# Recognition of a Mixed Greasy and Acidic Surface on an Immunity 53 Family Protein

The surface covered here joins three elements of the target: a loop carrying acidic and greasy side chains, neighbouring strands, and a helical stretch near the C-terminal end. The target is an immunity 53 family protein from Cytophagales, and the sequence shown may be one domain of it. The binder is an antibody Fv, a heavy (H:) and a light (L:) variable domain. Both the structures and the changes in binding described here are computed from models of the interface; none has been measured.

Target sequence: MNDQDTKNINILQWLQEWYQSQCNGDWEHQYGISINTLDNLGWDLKIDIYNTELEGLEIDYQVVEVNENDWYGFKADRYKYEAFGDPTKLETLIKKFKEIVESISISE

Starting binder, heavy then light chain: VH: QVQLQQSGAELVRPGTSVKVSCKASGYTSKLYMDQWIKQRPGQGLEWIGVIIPFFDITDYNANFKGKATLTADKSSSIVYMQLSSLTSDDSAVYFCARASLIHKFPLEYWGQGTTLTVSS VL: DVVMTQTPLSLPVSLGDQASISCSSSQSLVDEYGDTDLHWYLQKPGQSPKLLIYKVSNRASGVPDRFSGSGSGTYFTLKISRVEAEDLGVYFCSQYYSSKTTFGGGTKLEIK

Predicted structure:
């Protein structure tokens, strides 16, 4: 992986910058991001969207499953984005969130 | 300025199928749902179903399962409703309407309607 | 399945009158977050419906302040303080739950 590819697609850096953009002296004291492991193997990613540009987003749970070892899912309940995946999916869960954020028009 | 432009009026025979299109212009978000509504002459509004292209979600009123099929062409940003096995009961004006998934509750933008006449 | 019932079906008025249209639901429309997704539309003759009021009481852009919405739970009201000719048409309430939309049967506002 060359330096340009790392800079252009570094999903962790993107998430850090998104988090920083929400920090306004208030939001960061009550809301945030959590990443946890599941008892049954996998990841649980939670991102508060209250008081962000995504506030109000409501999506029933969606599952993308190739097989029992290759799956992830996500939902949003107007206040929180929550995503789950098998042990190899942490980057995928964050990337899905990034895709959703990038699908909103700022010029509205 | 956001506009939903539907395809033109259709005059068709019973037993055939028809496909109505809805194309949005001036809408810049990918996070939307398009809903389809039937209105018979002089009557109220009947919900047919919804499509959320970004997430590949469709859902239907039970009365329209097997009758209506909603699809999207993401490359052209056009949503379609196909009605099958047409009867005279299908003669109506059909609307597409759009809501934001962030503010998804009001159908803020409506197409002009497509009149379907099913006659022998 | 939520059933929406509107009354009256027809509301004859004189211009300048106050008008009141009711909408009731077969179950509470208050969701688990305290929001109520009850909306009102006006369909003028030969036109598509247009959004008037969203989430019970919020006027859509460009809607005059003579339109007001109120209510909670299962009973909602749309009021027009002074009816003008441009207000004539059919009014629909709607609710939204879990990607599904239900409309009331409509109320035709017309001249006596």
């Amino acid at each position: 992986m060359n330096d340009q590819d790392t800079k252009n697609i570094n999903i962790l850096q993107w998430l850090q910058e998104w988090y920083q953009s929400q920090c306004n002296g208030d939001w960061e004291h009550q809301y945030g991001i959590s990443i946890n492991t599941l008892d049954n193997l996998g990841w649980d990613l939670k991102i508060d969207i209250y008081n962000t540009e995504l506030e109000g987003l409501e999506i029933d749970y969606q599952v993308v499953e190739v097989n029992e070892n290759d799956w992830y899912g996500f939902k949003a309940d107007r206040y929180k984005y929550e995503a789950f995946g098998d042990p190899t999916k942490l980057e995928t869960l964050i990337k899905k969130f990034k895709e959703i954020v990038e699908s909103i028009s700022i010029s509205e | 300025q956001v506009q939903l432009q539907q395809s033109g009026a259709e005059l068709v025979r019973p037993g055939t199928s028809v496909k109505v299109s809805c194309k949005a212009s001036g809408y810049t978000s990918k996070l939307y749902m398009d809903q389809w509504i039937k209105q018979r002459p002089g009557q109220g509004l009947e919900w047919i179903g919804v499509i959320i292209p970004f997430f590949d979600i469709t859902d239907y009123n039970a009365n329209f399962k097997g009758k209506a099929t909603l699809t999207a062409d993401k490359s052209s940003s056009i949503v379609y409703m196909q009605l099958s096995s047409l009867t005279s009961d299908d003669s109506a004006v059909y609307f597409c309407a759009r809501a934001s998934l962030i503010h998804k509750f009001p159908l803020e933008y409506w197409g002009q309607g497509t009149t379907l006449t099913v006659s022998s | 399945d939520v059933v929406m019932t509107q009354t009256p079906l027809s509301l004859p008025v004189s211009l300048g009158d106050q008008a009141s249209i009711s909408c009731s639901s077969s179950q509470s429309l208050v969701d688990e977050y305290g929001d109520t997704d009850l909306h009102w539309y006006l369909q003028k003759p030969g036109q598509s419906p247009k959004l008037l009021i969203y989430k019970v009481s919020n006027r859509a852009s460009g809607v005059p302040d003579r339109f007001s919405g109120s209510g909670s739970g299962t009973y909602f009201t749309l009021k027009i303080s002074r009816v003008e000719a441009e207000d004539l048409g059919v009014y629909f309430c709607s609710q939204y739950y879990s990607s599904k939309t239900t409309f009331g049967g409509g109320t035709k506002l017309e001249i006596k």

Residues are numbered sequentially along each chain, not by an antibody scheme. The target's loop runs from L54 to I59, its strands contribute Q62, F74 and D77, and its helical stretch spans E99 to I104. In the starting model, the first two heavy-chain binding loops (CDRs) lie mainly against the helical stretch and strands. The third heavy loop meets the acidic loop, and the first light loop reaches D77, R78 and Y79.

## The helical stretch and the light-chain edge

The first variant combines H:L31H and H:I102S. H:L31, in the first heavy loop, packs against target I100, S103 and I104; H:I102, in the third, packs against L54 and L57. The complex between the target and the H:L31H, H:I102S variant is predicted to bind far less tightly than the running best, here the starting design, which stays in place. The model finds no reliable placement for either new side chain. A likely reason is that both changes put more polar groups against greasy neighbours, though the pair cannot be separated.

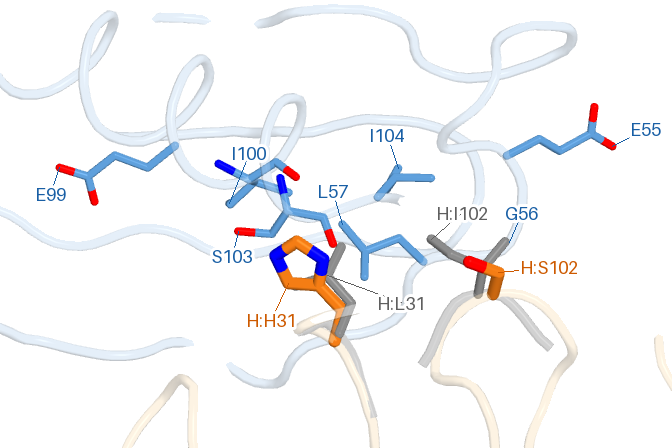
H:L31H and H:I102S beside target residues including L57, I100 and I104, with the old side chains gray, the new ones orange, the target's residues blue, and the variant laid onto the earlier pose. In every panel, a dashed line is a polar contact in that particular model; the text goes by what most predictions agree on, which may be fewer bonds.

The light chain is changed by L:Y33W alone. L:Y33 hydrogen-bonds to D77, through both its backbone and its side chain, and packs against D77, R78 and Y79. It would seem from the model that L:Y33W leaves affinity for the target much lower, and the running best is kept. No dependable contacts are seen for the tryptophan. It is larger and lacks tyrosine's hydroxyl, which may cost it the fit beside D77.

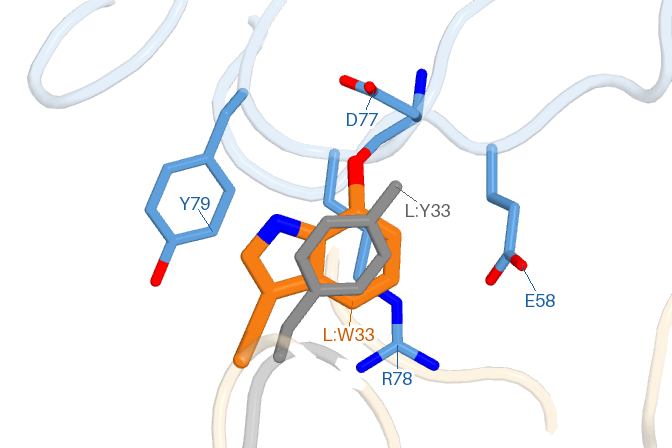
L:Y33W beside target residues E58, D77, R78 and Y79.

Another variant pairs H:S29G with L:S98R. The side chain of H:S29 hydrogen-bonds to the backbone of target S103, while L:S98 only grazes D60. With H:S29G and L:S98R, the predicted hold of the binder on the target loosens greatly, and the design is not carried forward. Neither position has a trustworthy modelled contact afterwards. Glycine has no side chain with which to keep the serine's hydrogen bond, a plausible part of the loss, but the arginine's share is unknown.

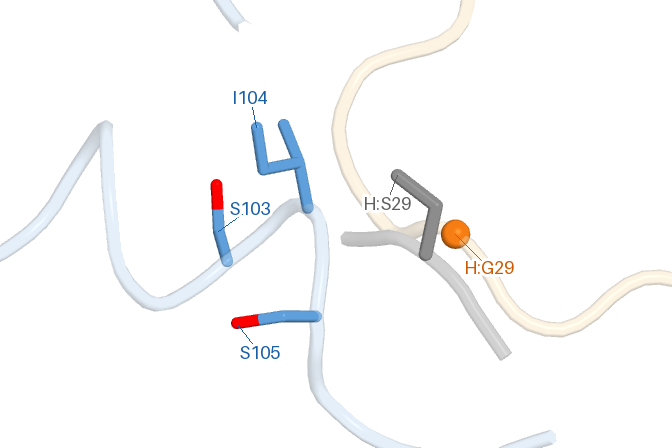
H:S29G beside target residues S103, I104 and S105.

H:L31W is tried with H:L101N. H:L31 still packs against I100, S103 and I104, and H:L101, in the third heavy loop, lightly touches G56, L57 and E58. The complex between the target and the H:L31W, H:L101N variant is predicted to bind much less tightly than the running best, which remains unchanged. The new contacts are unresolved. Tryptophan is greasy but much bulkier than leucine, so size may be the difficulty at H:31; the polar asparagine may also contribute.

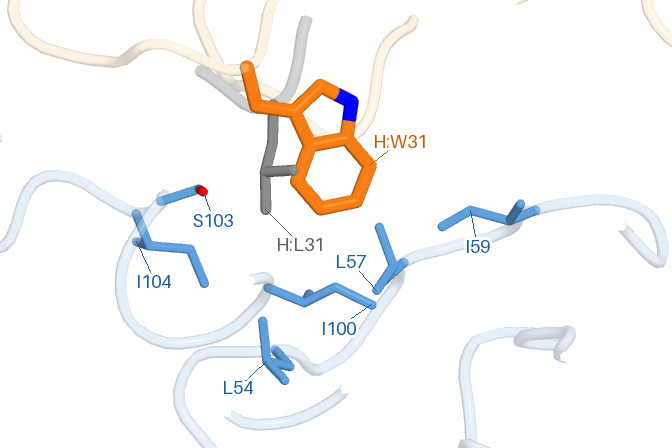
H:L31W beside target residues including I100, S103 and I104, with the variant laid onto the earlier pose.

## The acidic loop and the middle of the patch

The next pair is H:I57V and H:H103K. H:I57, in the second heavy loop, packs against Q62; H:H103, in the third, has no steady contact with the target. It would seem that H:I57V with H:H103K leaves predicted affinity for the target higher, and this design becomes the running best. H:V57 now touches Q62 only lightly, while the backbone of H:K103 hydrogen-bonds to the backbone of E55. The lysine's positive charge may also suit this acidic loop. There is a cost: L:D35 loses its salt bridge with R78 and lies near E55, a like charge. The gain belongs to the pair.

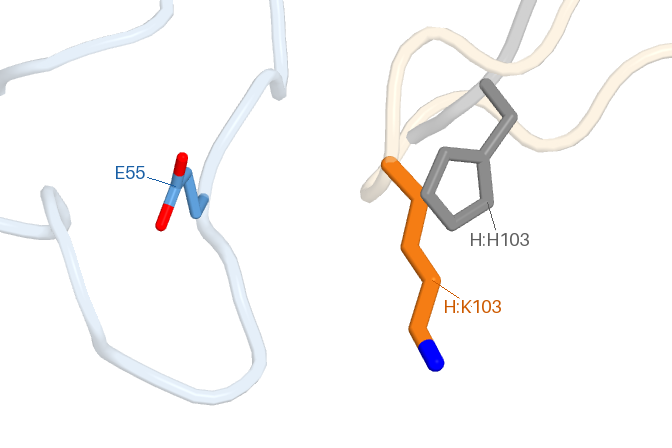
H:H103K beside target residue E55.

On this new background, H:F55Y is combined with H:V57I, which restores the original isoleucine. H:F55 packs against I59, F74 and I100, and H:V57 lies loosely beside Q62. With H:F55Y and H:V57I, the modelled hold of the binder on the target loosens severely, so the running best stands. No clear contacts replace the old ones. Tyrosine adds a hydroxyl to a largely greasy setting, which may be unwelcome, but the effect of H:V57I is not isolated.

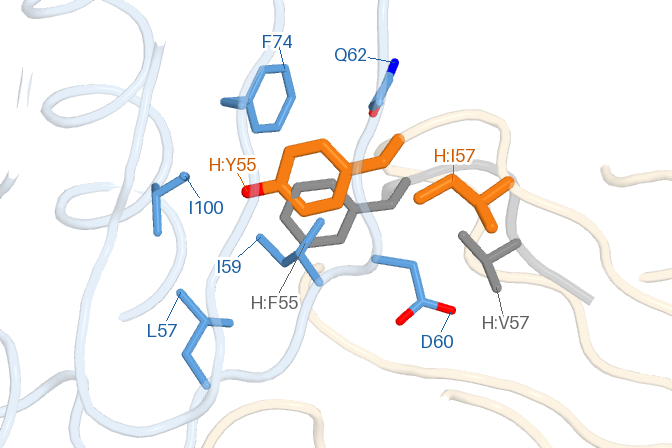
H:F55Y and H:V57I beside target residues including I59, Q62, F74 and I100.

H:F54Y and H:K104E come together. H:F54 packs against E99, I100 and S103; H:K104, which met E58 in the starting design, has no steady contact in the running best. The complex between the target and the H:F54Y, H:K104E variant is predicted to bind far less tightly than the running best, which is retained. Neither side chain is placed with confidence. Glutamate brings negative charge towards a loop that already holds E55 and E58, so repulsion is a reasonable suspicion, with the part played by tyrosine left open.

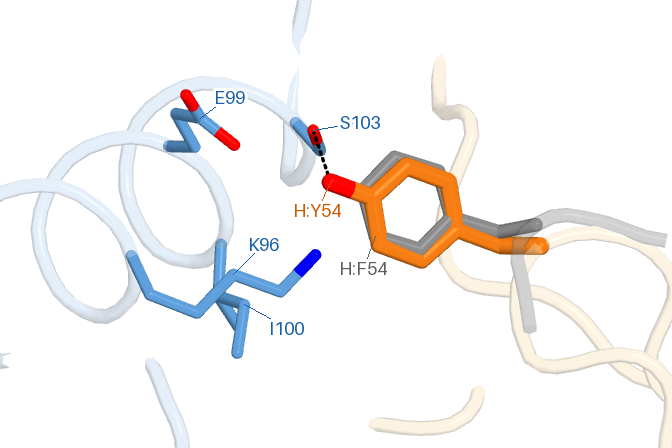
H:F54Y beside target residues K96, E99, I100 and S103.

H:S29G returns, now with H:K103H. In the running best, the side chain of H:S29 hydrogen-bonds to the backbone of S103 and I104, and the backbone of H:K103 to that of E55. It would seem from the model that H:S29G with H:K103H leaves affinity for the target far lower, and neither change is kept. The contacts at both positions become uncertain. Losing the serine's side chain again offers a simple explanation, although the histidine may matter too.

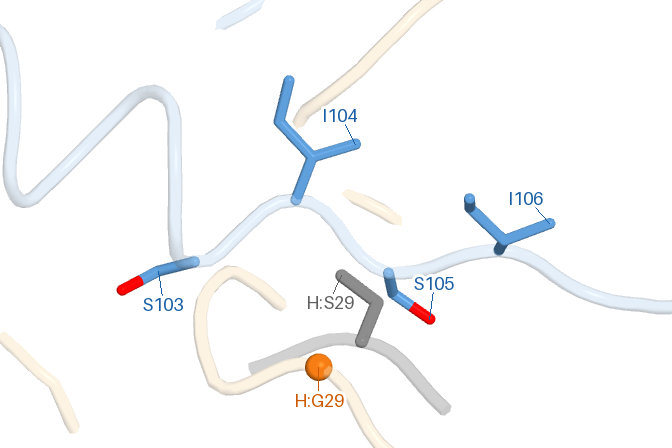
H:S29G beside target residues S103, I104, S105 and I106.

H:L31F is paired with H:F55L, two exchanges between greasy side chains. H:L31 packs against I100, S103 and I104, and H:F55 against I59, F74 and I100. With H:L31F and H:F55L, the predicted hold of the binder on the target is about unchanged, and the running best stays. The binding pose, however, is different: H:F31 now packs against V63, E65 and W71, and H:L55 against Y61 and F84. The similar result therefore says little about how either side chain would fare in the original site.

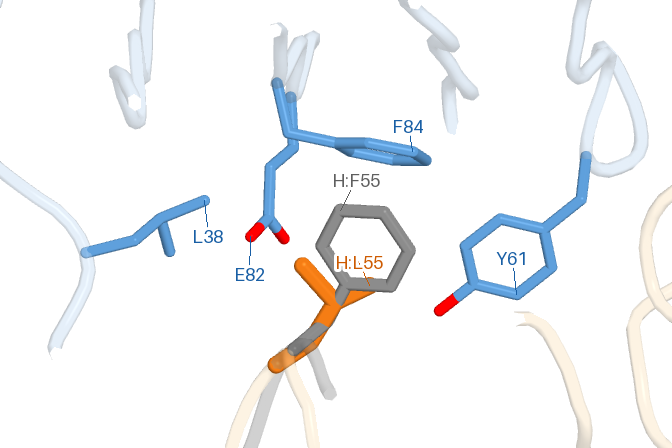
H:F55L beside target residues L38, Y61, E82 and F84, with the old binder laid onto the new pose.

## The light-chain rim and the first heavy loop

Two neighbours in the third light loop change at once, L:Y96W and L:Y97L. L:Y96 lightly touches E58 and R78, and L:Y97 touches R78. The complex between the target and the L:Y96W, L:Y97L variant is predicted to bind far less tightly than the running best, which is kept. The modelled contacts of both residues are lost to uncertainty. Such slight original contacts do not explain so large a drop.

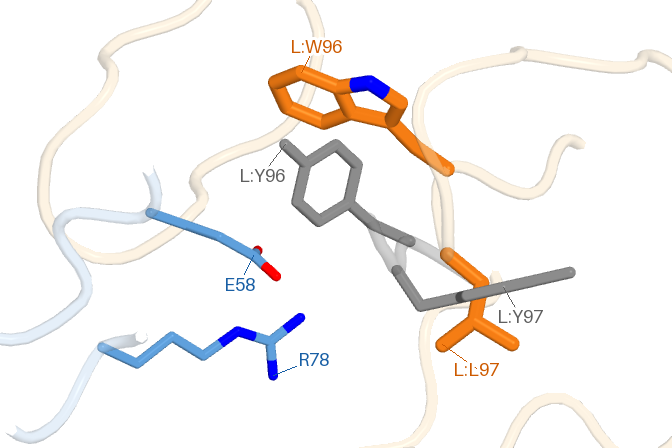
L:Y96W and L:Y97L beside target residues E58 and R78.

H:S29F is joined by H:K30N. The side chain of H:S29 hydrogen-bonds to the backbone of S103 and I104. H:K30 forms a backbone-to-backbone hydrogen bond with S103 and packs against S103 and I106. It would seem that H:S29F with H:K30N leaves predicted affinity for the target much lower, and the running best remains. The new contacts cannot be assigned. Phenylalanine is bulky and cannot make serine's side-chain hydrogen bond, a likely handicap, while the effect of H:K30N stays hidden.

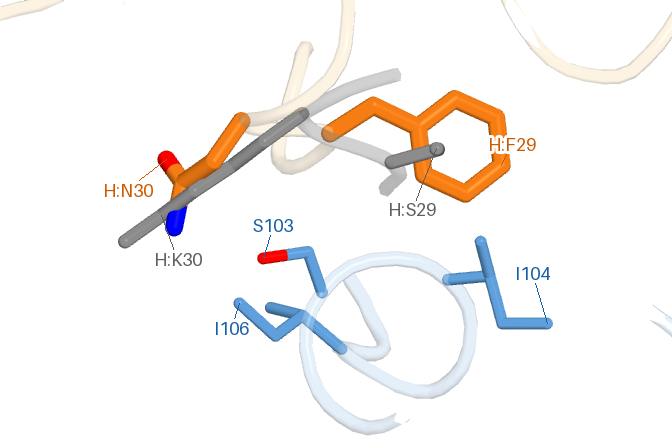
H:S29F and H:K30N beside target residues S103, I104 and I106.

## The strand-facing centre and the acidic loop

H:F55I is a single change, replacing the aromatic ring that packs against I59, F74 and I100. With H:F55I, the modelled hold of the binder on the target tightens, and the variant becomes the running best. H:I55 packs against I59, Q62 and F74. Elsewhere, H:K104 forms a salt bridge with E58, and the backbone of H:L101 hydrogen-bonds to that of E58. H:L31 no longer packs against I100, nor H:L101 against L57, and L:D35 moves away from E55. The smaller, still greasy isoleucine may let the neighbouring loop settle more favourably.

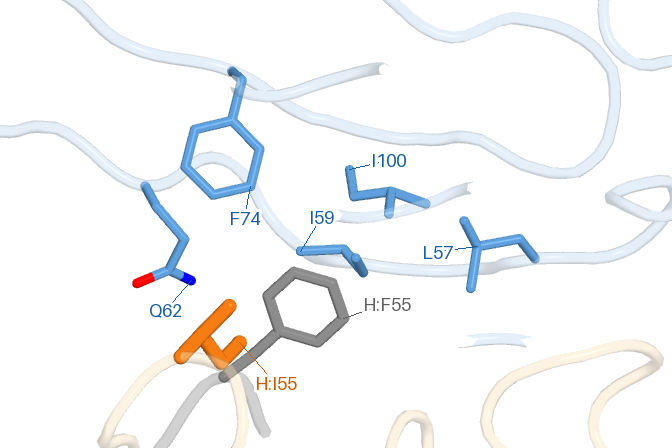
H:F55I beside target residues L57, I59, Q62, F74 and I100.

H:K103N is paired with L:D31G. The backbone of H:K103 now hydrogen-bonds to that of G56, and L:D31 forms a salt bridge with R78. The complex between the target and the H:K103N, L:D31G variant is predicted to bind more tightly than the running best, and it takes that place. H:N103 keeps the backbone hydrogen bond with G56, while L:G31 has no steady contact and the salt bridge is gone. The listed contacts do not explain the improvement, which cannot be assigned to either change.

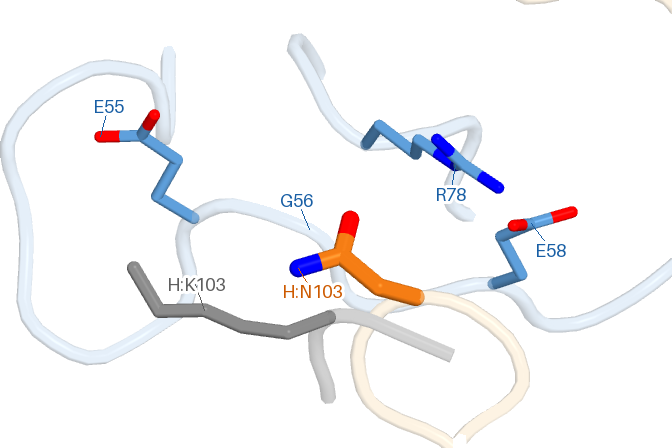
H:K103N beside target residues E55, G56, E58 and R78.

## The first heavy loop against the helical stretch

H:L31M stands alone. In the running best, H:L31 packs against S103 and I104. It would seem from the model that H:L31M leaves affinity for the target far lower, so leucine stays. No firm contacts are found for the methionine. Since both side chains are greasy, the difference may lie in methionine's longer, more flexible shape.

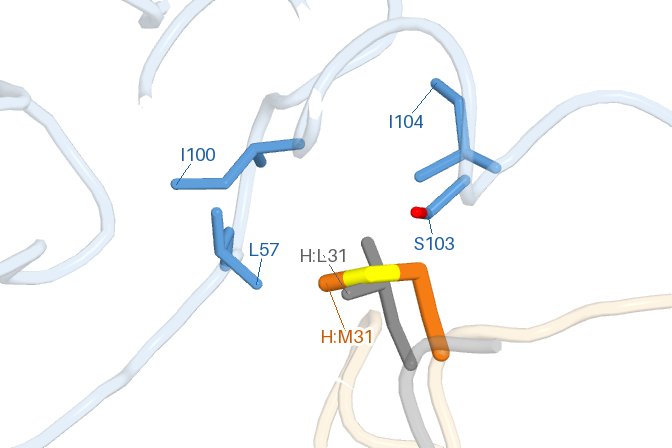
H:L31M beside target residues L57, I100, S103 and I104.

H:S29V is combined with H:I102E. The side chain of H:S29 hydrogen-bonds to the backbone of S103 and I104, and H:I102 packs against L57. With H:S29V and H:I102E, the predicted hold of the binder on the target loosens greatly, and the running best is unchanged. Neither replacement is placed reliably. Valine cannot make serine's side-chain hydrogen bond, and glutamate puts a negative charge beside a greasy, acidic loop; either could contribute.

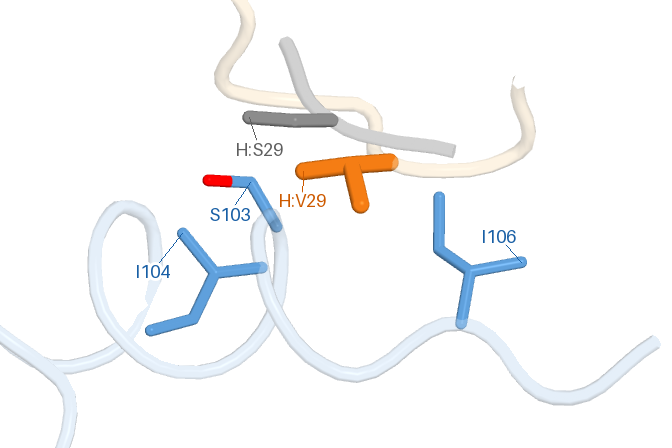
H:S29V beside target residues S103, I104 and I106.

The overall best design thus carries H:F55I, H:I57V, H:H103N and L:D31G, and is predicted to bind far more tightly than the starting design.

Final binder, heavy then light chain: VH: QVQLQQSGAELVRPGTSVKVSCKASGYTSKLYMDQWIKQRPGQGLEWIGVIIPFIDVTDYNANFKGKATLTADKSSSIVYMQLSSLTSDDSAVYFCARASLINKFPLEYWGQGTTLTVSS VL: DVVMTQTPLSLPVSLGDQASISCSSSQSLVGEYGDTDLHWYLQKPGQSPKLLIYKVSNRASGVPDRFSGSGSGTYFTLKISRVEAEDLGVYFCSQYYSSKTTFGGGTKLEIK

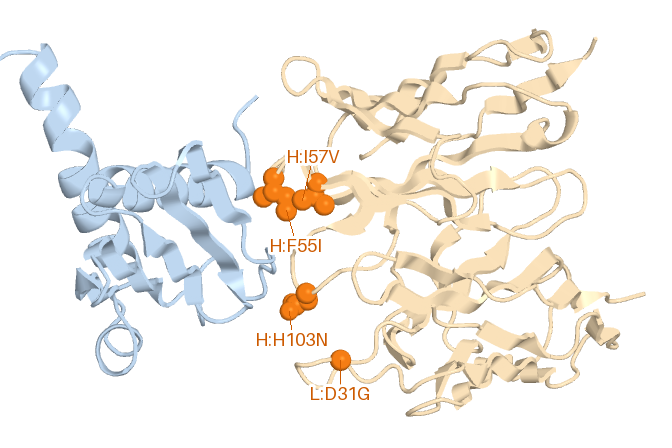
The whole final complex, with the target pale blue, the binder pale orange, and the side chains that differ from the start shown as orange spheres.

## What this surface asks of a binder

The predictions favor a small hydrogen-bonding side chain at H:29, facing the backbone of S103 and I104. Glycine, phenylalanine and valine all fare much worse there, though always alongside another change. At H:31 they favor leucine: methionine alone is much worse, histidine and tryptophan fail in pairs, and phenylalanine holds its own only in a different pose.

At H:55, facing I59, Q62 and F74, a compact greasy residue is favored, with isoleucine the clearest case. H:F54 and H:I102 also supply greasy contact, and their polar or charged replacements do badly, but only in combinations. Near E55 and E58, a positive charge at H:104 is sensible and extra negative charge is best avoided. H:103 accepts lysine or asparagine, each meeting the loop through its backbone.

On the light chain, tyrosine at L:33 is the safest choice beside D77, since tryptophan alone is much worse. L:Y96 and L:Y97 are best left together as they are, for reasons the contacts do not show. L:D35 keeps a salt bridge with R78 in the final model, whereas the one from L:D31 appears dispensable, at least alongside H:K103N.